# Fitting an antibody to a bacterial bacteriocin-protection protein

How does an antibody cover a surface where greasy side chains lie among charges and exposed backbone? Burying hydrocarbon is favorable, but polar groups stripped of water need new partners. This site on a bacterial bacteriocin-protection protein poses just that problem.

Target sequence: MQIGETLFVTTREEFRKWLEKNHQTKKEIWLIQYKKATKKPSVKFHDAVEEAMCFGWTESIGFKGLDAERYVTRYTPRKAKSKWSEKNKERARKLIAEGKMTPAGRASLPNGVK

Starting antibody Fv: VH: QVQLQESGPGLVKPSETLSLTCTVSGFSLSSYGLHWVRQAPGKGLEWLGVIFYGSVTVYNTPFTSRLTISVDTSKNQFSLKLSSVTAADTAVYYCARESKQALDHWGQGTLVTVSS VL: EIVLTQSPDFQSVTPKEKVTITCRASQSVGQNLHWYQQKPDQSPKLLIKHASILESGIPSRFSGSGSGTDFTLTINSLEAEDAATYYCQQSFSLSETFGQGTKLEIK

Predicted starting complex, target first:
């Protein structure tokens, strides 16, 4: 499959800055990440998922391998009426409690998450 | 030992499809990026695209509508198809293996001439 | 798109001299910049990976330095066999690019 625009960041704060600037105007981003076993600096998978959720974005294609060390994950705005796993609902509650959820993220929440 | 070798027709007519195969040995296709690079006579290197681990492709922007890179793991091969060729596509075509982001092994190159 | 601009385009050089070739990126590429040597009628050969790491089997007279946007390839005591064209290449984005090349000839 041919992929679009890519981004490489080493911290969740760098990914959050990209989302702050771009979450309303961009339609996707392919995040380049190092595999856990390499121990190389890279934003952690679950940290990236959490930052995306704060802005109403979600992983839409996970864990596409590039080589022995790297993979890509596609992030897109969450579609209306998308299904929420219980794991993601708990992440959302945690992010609300931490004060990290933005208005865009709150607008994307399913019923029963507070 | 790692080896890559390009093969295919040396002459292609304008408007037809250029088709090349790179046969590899000494490594598994499943762990490396697999690139095509070309060089027009007397010119510099031009990156065409990459296929990663049998599925993810990235093509150089001018070629996105004409280029297809694919892999056949059962034959230890990956291929290039470039449609609607013109004389500007005359070049030596190289296949190369990417290891940890560097192109560490290259094929010998094959000249493809686009001419009537 | 990340554009790589090399300098100089061409240089006529004397054996045993120090030679410096530069590569400038249009935006930061971190250390994801690699150097290749291409001798006449040969395939390119990896010299330096990740800005400064010498590839196995490459003579120690070759070295690389830099990060971000400005990179340098140095040949500390030029030998006649080093007459070739040199290319930088970035791997920071998955859509890779090469510099235009620098040709070295021996006087």

Every structure here, and the effect of every mutation, is inferred by computation rather than measured. Numbering runs sequentially along each chain, and each variant is built on the working design, the best one so far.

## Variant 1

Q: Would you expect light-chain Asn32Phe to hold the target more firmly than the starting design does?

A: Yes, more firmly, by prediction. In CDR-L1, asparagine has no lasting partner, whereas phenylalanine lies against target Phe8 and Tyr34. The ring probably helps by shielding these aromatic neighbors from water. It joins the working design.

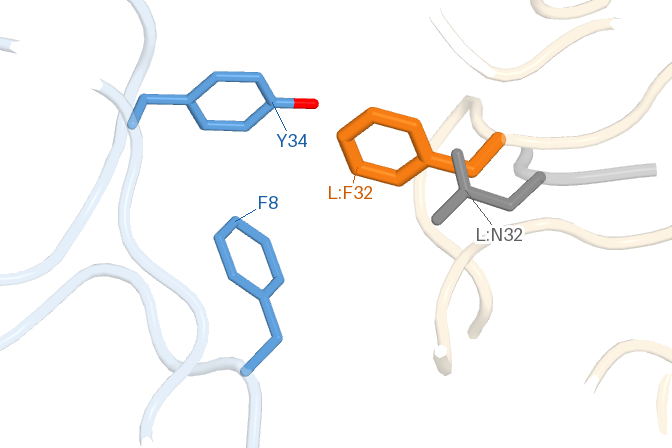
Light-chain Asn32Phe, with the old side chain gray, the new one orange, and target Phe8 and Tyr34 blue. Throughout, dashed lines are the polar contacts of just the one model drawn; the text counts only contacts that most of the models share.

## Variant 2

Q: Does the antibody bind better with heavy-chain Lys100His/Gln101Asp and light-chain Ser91Trp?

A: No, it is predicted to bind far worse. In CDR-H3, Lys100 rests against target Glu69, while Gln101 hydrogen-bonds to target Tyr34 and leans on Arg70. Light-chain Ser91, in CDR-L3, only grazes that arginine. The variant cannot be placed reliably, so no individual mutation takes the blame.

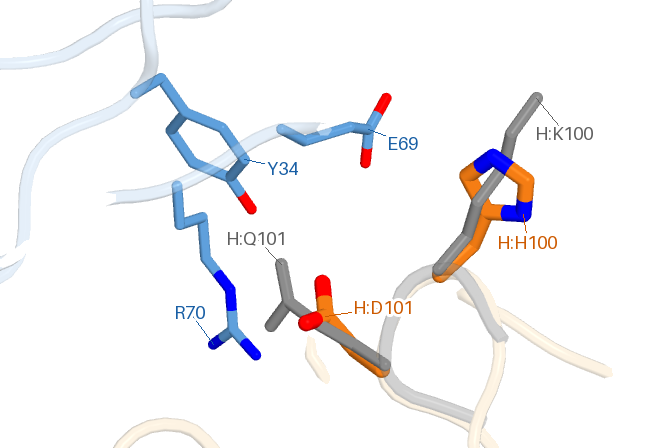
Heavy-chain Lys100His/Gln101Asp, overlaid on the earlier pose, with target Tyr34, Glu69 and Arg70.

## Variant 3

Q: Any binding benefit from heavy-chain Gln101Ile alone?

A: None. It is a large predicted liability. Branched, nonpolar isoleucine cannot reproduce glutamine's hydrogen bond to target Tyr34, and no dependable complex emerges. Glutamine's slender shape and neutral amide together seem to suit the space beside target Arg70.

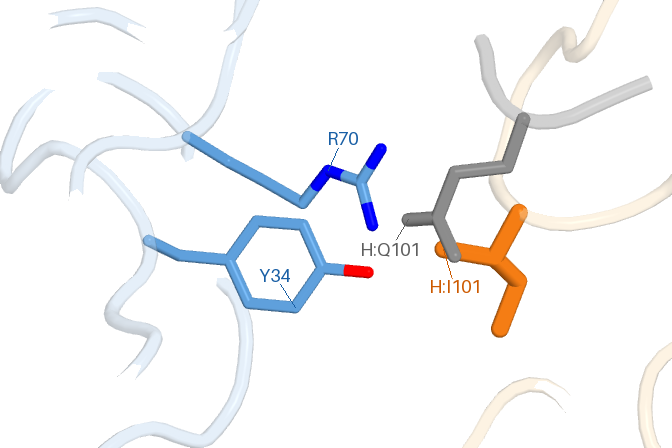
Heavy-chain Gln101Ile with target Tyr34 and Arg70.

## Variant 4

Q: Do you think heavy-chain Ser55Thr/Lys100Leu/Gln101Leu with light-chain Phe92Tyr leaves the target more firmly bound?

A: No, far less firmly, as modelled. The original residues supply a backbone hydrogen bond from CDR-H2 to target Met1, the CDR-H3 contacts, and a CDR-L3 ring against target Phe8. Where their replacements sit is uncertain. Losing the glutamine amide again is a plausible contributor.

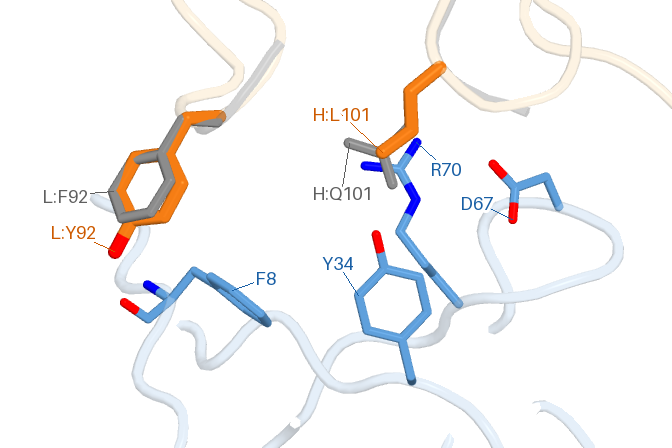
Heavy-chain Gln101Leu and light-chain Phe92Tyr, overlaid on the earlier pose, with target Phe8, Tyr34, Asp67 and Arg70.

## Variant 5

Q: Is binding better with heavy-chain Phe52Gly/Gln101Tyr and light-chain Phe32Met/Phe92Tyr?

A: No, the prediction is far worse, with no trustworthy docking arrangement. Besides altering the glutamine, this variant removes the CDR-H2 ring that covers target Leu66 and the CDR-L1 ring beside target Phe8 and Tyr34. Lost nonpolar coverage may matter, but the effects cannot be separated.

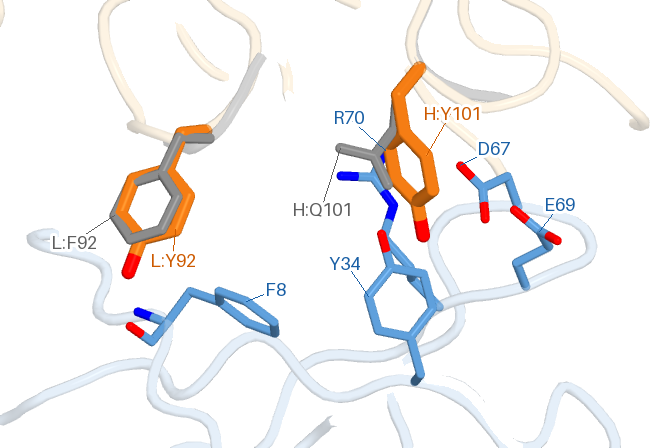
Heavy-chain Gln101Tyr and light-chain Phe92Tyr, overlaid on the earlier pose, with target Phe8, Tyr34, Glu69 and Arg70.

## Variant 6

Q: Any benefit from heavy-chain Ser55Ala/Tyr59Asn/Gln101Tyr?

A: None, and the computed penalty is large. In CDR-H2, Ala55 keeps the backbone bond to target Met1, but Asn59 scarcely reaches target Gln2, which tyrosine covers. Heavy-chain Tyr101 retains glutamine's contacts and adds a hydrogen bond to target Glu69, while heavy-chain Tyr53 newly engages target Asp67 and Ala68. These contacts do not readily explain so large a loss.

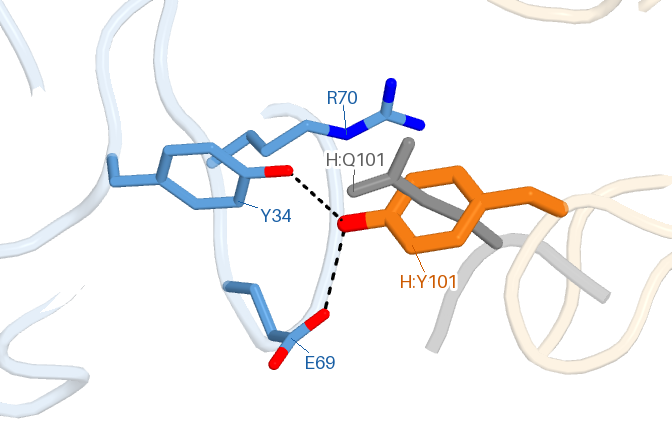
Heavy-chain Gln101Tyr with target Tyr34, Glu69 and Arg70.

## Variant 7

Q: What is your guess: does heavy-chain Gly33Pro give a firmer hold?

A: No, a much weaker one is predicted. Glycine in CDR-H1 makes no persistent contact. Proline reaches target Asp67, but the antibody shifts on the target. Proline restricts the backbone, and the surrounding loops, as they stand, may accommodate that poorly.

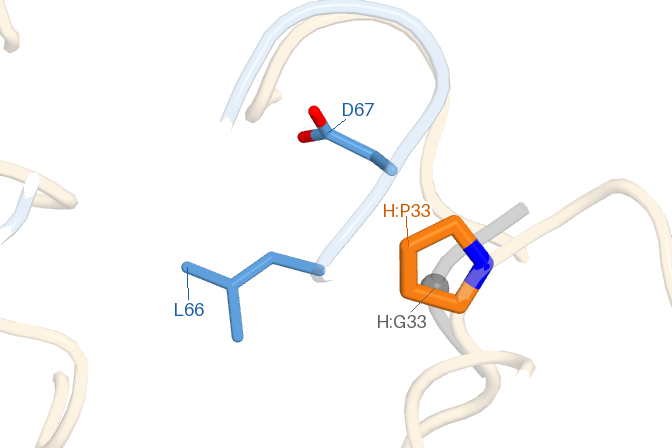
Heavy-chain Gly33Pro with target Leu66 and Asp67.

## Variant 8

Q: Does the antibody bind better with heavy-chain Ser55Asp/Thr57Phe/Lys100His and light-chain Phe92Thr?

A: No, modelled binding is far worse. CDR-H2 keeps its backbone bonds to target Met1 and Ile3, and its new phenylalanine covers target Met1 and Gln2. Heavy-chain His100 engages target Lys40 instead of Glu69, and light-chain Thr92 trades ring contact with target Phe8 for a backbone bond.

The antibody moves, separating heavy-chain Tyr59 from target Gln2 and heavy-chain Gln101 from target Arg70. The new contacts apparently do not compensate.

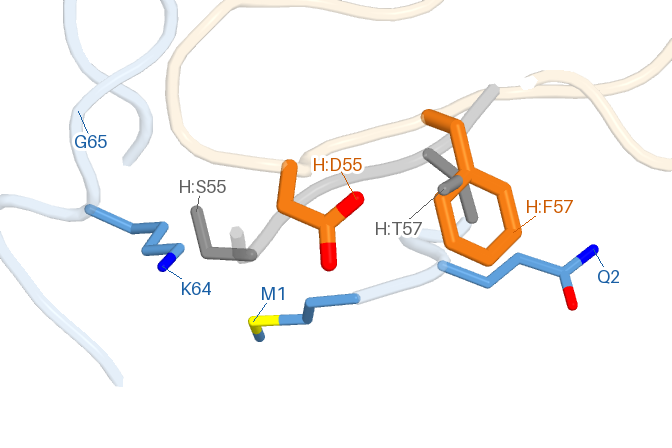
Heavy-chain Ser55Asp/Thr57Phe with target Met1, Gln2, Lys64 and Gly65.

## Variant 9

Q: Any binding benefit from heavy-chain Ser31Arg/Thr57Asn/Gln101Ile?

A: None. The set is a severe predicted liability. Beforehand, Ser31 in CDR-H1 brushes target Asp67 and Ala68, and Thr57 in CDR-H2 pairs with the target's N-terminal backbone. Afterwards, the placement is too uncertain to read. Gln101Ile is very costly alone, so we learn little about its companions.

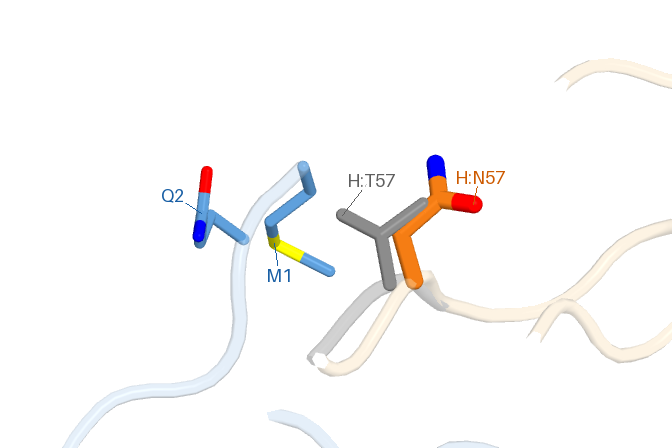
Heavy-chain Thr57Asn with target Met1 and Gln2.

## Variant 10

Q: Would you say heavy-chain Thr57Phe/Lys100Arg/Gln101Trp holds the target more firmly than the working design?

A: No, far less firmly, by computation. Heavy-chain Phe57 preserves the backbone pairing, and Trp101 still hydrogen-bonds to target Tyr34 while spreading across target Phe8, Ile32 and Arg70. However, light-chain Phe32 loses target Tyr34, and heavy-chain Tyr59 loses target Gln2. Heavy-chain Arg100 also brings positive charge near target Lys40. Crowding and repulsion are both reasonable suspects.

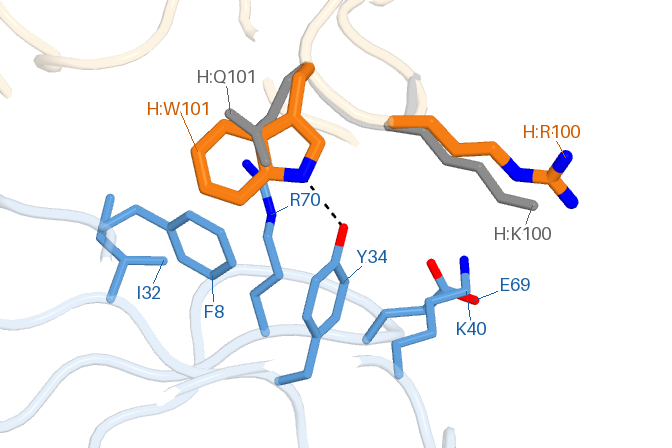
Heavy-chain Lys100Arg/Gln101Trp, with the old antibody overlaid on the new pose, beside target Phe8, Ile32, Tyr34, Lys40, Glu69 and Arg70.

## Variant 11

Q: Is binding better with heavy-chain Phe52Tyr/Lys100Tyr and light-chain Phe32Leu/Ser91Glu?

A: No, it is expected to be far worse. The mutations alter the residues facing target Leu66, Glu69, Phe8 and Tyr34. Glutamate could in principle pair with target Arg70, but no reliable geometry is available to show it. The working design still carries only light-chain Asn32Phe.

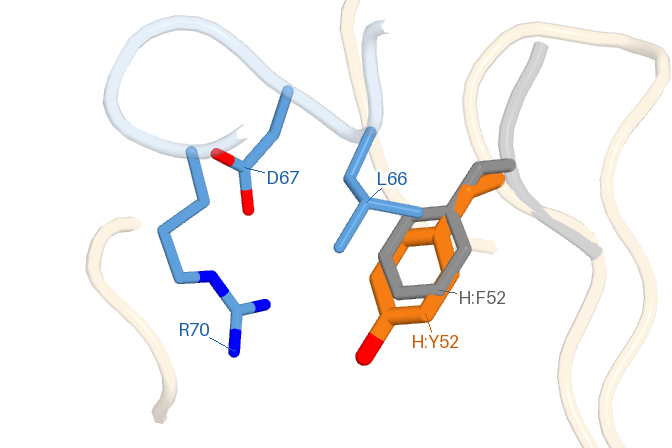
Heavy-chain Phe52Tyr, overlaid on the earlier pose, with target Leu66, Asp67 and Arg70.

## Variant 12

Q: Any benefit from heavy-chain Gly33Pro/Tyr53Ile/Gly54Ser with light-chain Gly30Tyr?

A: Yes, a predicted benefit. None of the old residues has a stable target partner. Now heavy-chain Ile53 lies along target Gly65, Leu66 and Asp67, bonding backbone to backbone with Leu66, and heavy-chain Ser54 pairs likewise with Gly65. Heavy-chain Pro33 meets target Asp67, though heavy-chain Val56 leaves Leu66. In CDR-L1, Tyr30 touches target Thr10 and hydrogen-bonds to Glu14 on a target helix.

Isoleucine favors extended backbone, which may help CDR-H2 follow the target strand. Proline, harmful alone, may suit its new neighbors or simply be outweighed. All four mutations carry forward, with the credit undivided.

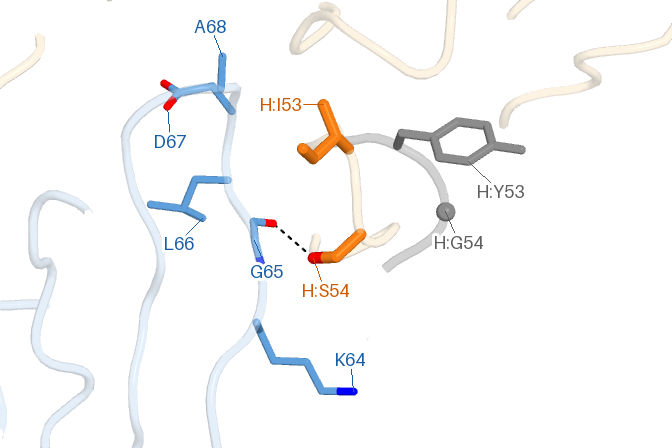
Heavy-chain Tyr53Ile/Gly54Ser with target Lys64 through Ala68.

## Variant 13

Q: Do you expect a firmer hold from heavy-chain Glu98Ala with light-chain Phe92Lys/Ser95Arg?

A: Yes, the modelled hold is firmer. Glu98 in CDR-H3 forms a salt bridge with target Arg70 but also sits near negatively charged target Asp67. Alanine gives up both interactions. In CDR-L3, Lys92 maintains contact with target Phe8, perhaps through its hydrocarbon stem, while Arg95, like serine, finds no regular partner.

Elsewhere, heavy-chain Thr57 gains a hydrogen bond to the backbone of target Gln2, and light-chain Tyr30 reaches target Phe8. Relief of repulsion could explain the gain, but it is not tested separately. All three mutations join the working design.

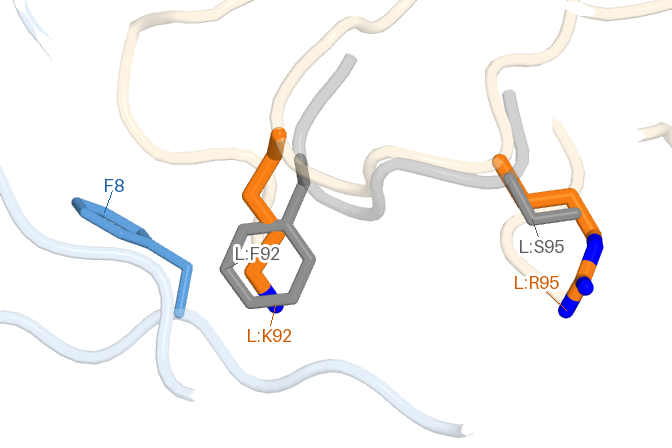
Light-chain Phe92Lys/Ser95Arg with target Phe8.

## Variant 14

Q: Does the antibody bind better with heavy-chain Phe52Val?

A: No, it is predicted to bind worse. Valine still touches target Leu66, but heavy-chain Ser55 and Thr57 lose their bonds to the backbone of target Met1 and Gln2, respectively. Heavy-chain Val56 gains target Met1, and light-chain Arg95 bonds to the backbone of target Ile3 and Gly4, without making up the difference. The larger ring may help position CDR-H2, and it stays.

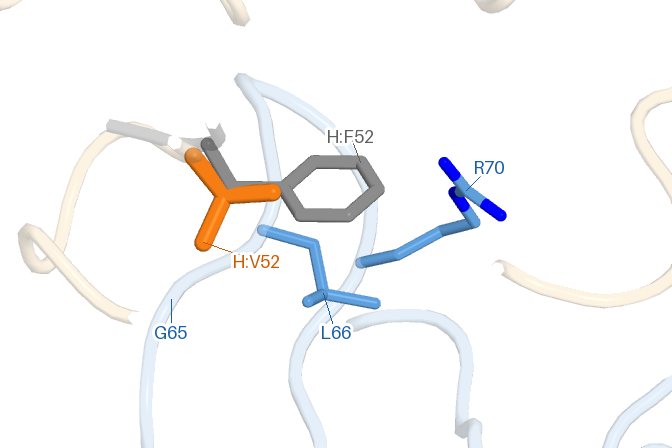
Heavy-chain Phe52Val with target Gly65, Leu66 and Arg70.

## Variant 15

Q: Any binding benefit from heavy-chain Pro33Gly/Ser54Gly/Gln101Glu?

A: None. It is a computed liability. Restoring the glycines removes the contact with target Asp67 and the hydrogen bonds to target Gly65, and heavy-chain Thr57 loses its bond to target Gln2. Heavy-chain Glu101 keeps the bond to target Tyr34 and gains a salt bridge to Arg70, but lies near the like charge of target Glu69. Lost pairing or repulsion could be responsible, and the working design is unchanged.

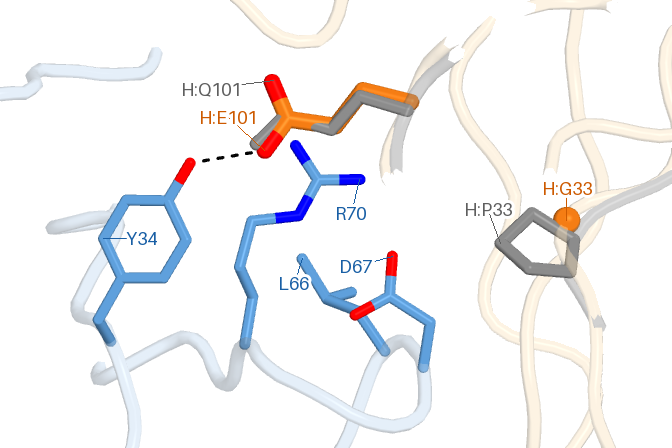
Heavy-chain Pro33Gly/Gln101Glu with target Tyr34, Leu66, Asp67 and Arg70.

## What this target wants

The best design overall is variant 13, predicted to bind far better than the start. It carries heavy-chain Gly33Pro/Tyr53Ile/Gly54Ser/Glu98Ala and light-chain Gly30Tyr/Asn32Phe/Phe92Lys/Ser95Arg.

Final sequence: VH: QVQLQESGPGLVKPSETLSLTCTVSGFSLSSYPLHWVRQAPGKGLEWLGVIFISSVTVYNTPFTSRLTISVDTSKNQFSLKLSSVTAADTAVYYCARASKQALDHWGQGTLVTVSS VL: EIVLTQSPDFQSVTPKEKVTITCRASQSVYQFLHWYQQKPDQSPKLLIKHASILESGIPSRFSGSGSGTDFTLTINSLEAEDAATYYCQQSKSLRETFGQGTKLEIK

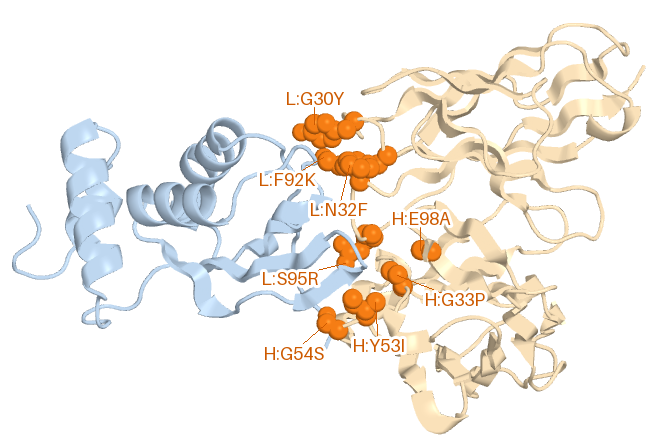
The final complex, with the target pale blue, the antibody pale orange, and side chains that differ from the start as orange spheres.

The predictions favor a CDR-H2 that pairs with exposed backbone: heavy-chain Ile53 and Ser54 along target Leu66 and Gly65, and heavy-chain Ser55 and Thr57 along the target's N-terminus. They also favor nonpolar cover, with heavy-chain Phe52 over target Leu66 and light-chain Phe32 against target Phe8 and Tyr34. Light-chain Tyr30 extends that aromatic cover and offers target Glu14 a hydrogen bond, while light-chain Leu94, never varied, meets target Thr6, Ile32 and Leu66.

At heavy-chain position 101, the predictions prefer slender, neutral, polar glutamine. Every variant replacing it fares worse, though only isoleucine is tested alone. They discourage shrinking heavy-chain Phe52, introducing heavy-chain Pro33 by itself and, more tentatively, placing like charges beside target Lys40, Asp67 or Glu69. Extra contacts appear to be worth little here when they displace existing ones.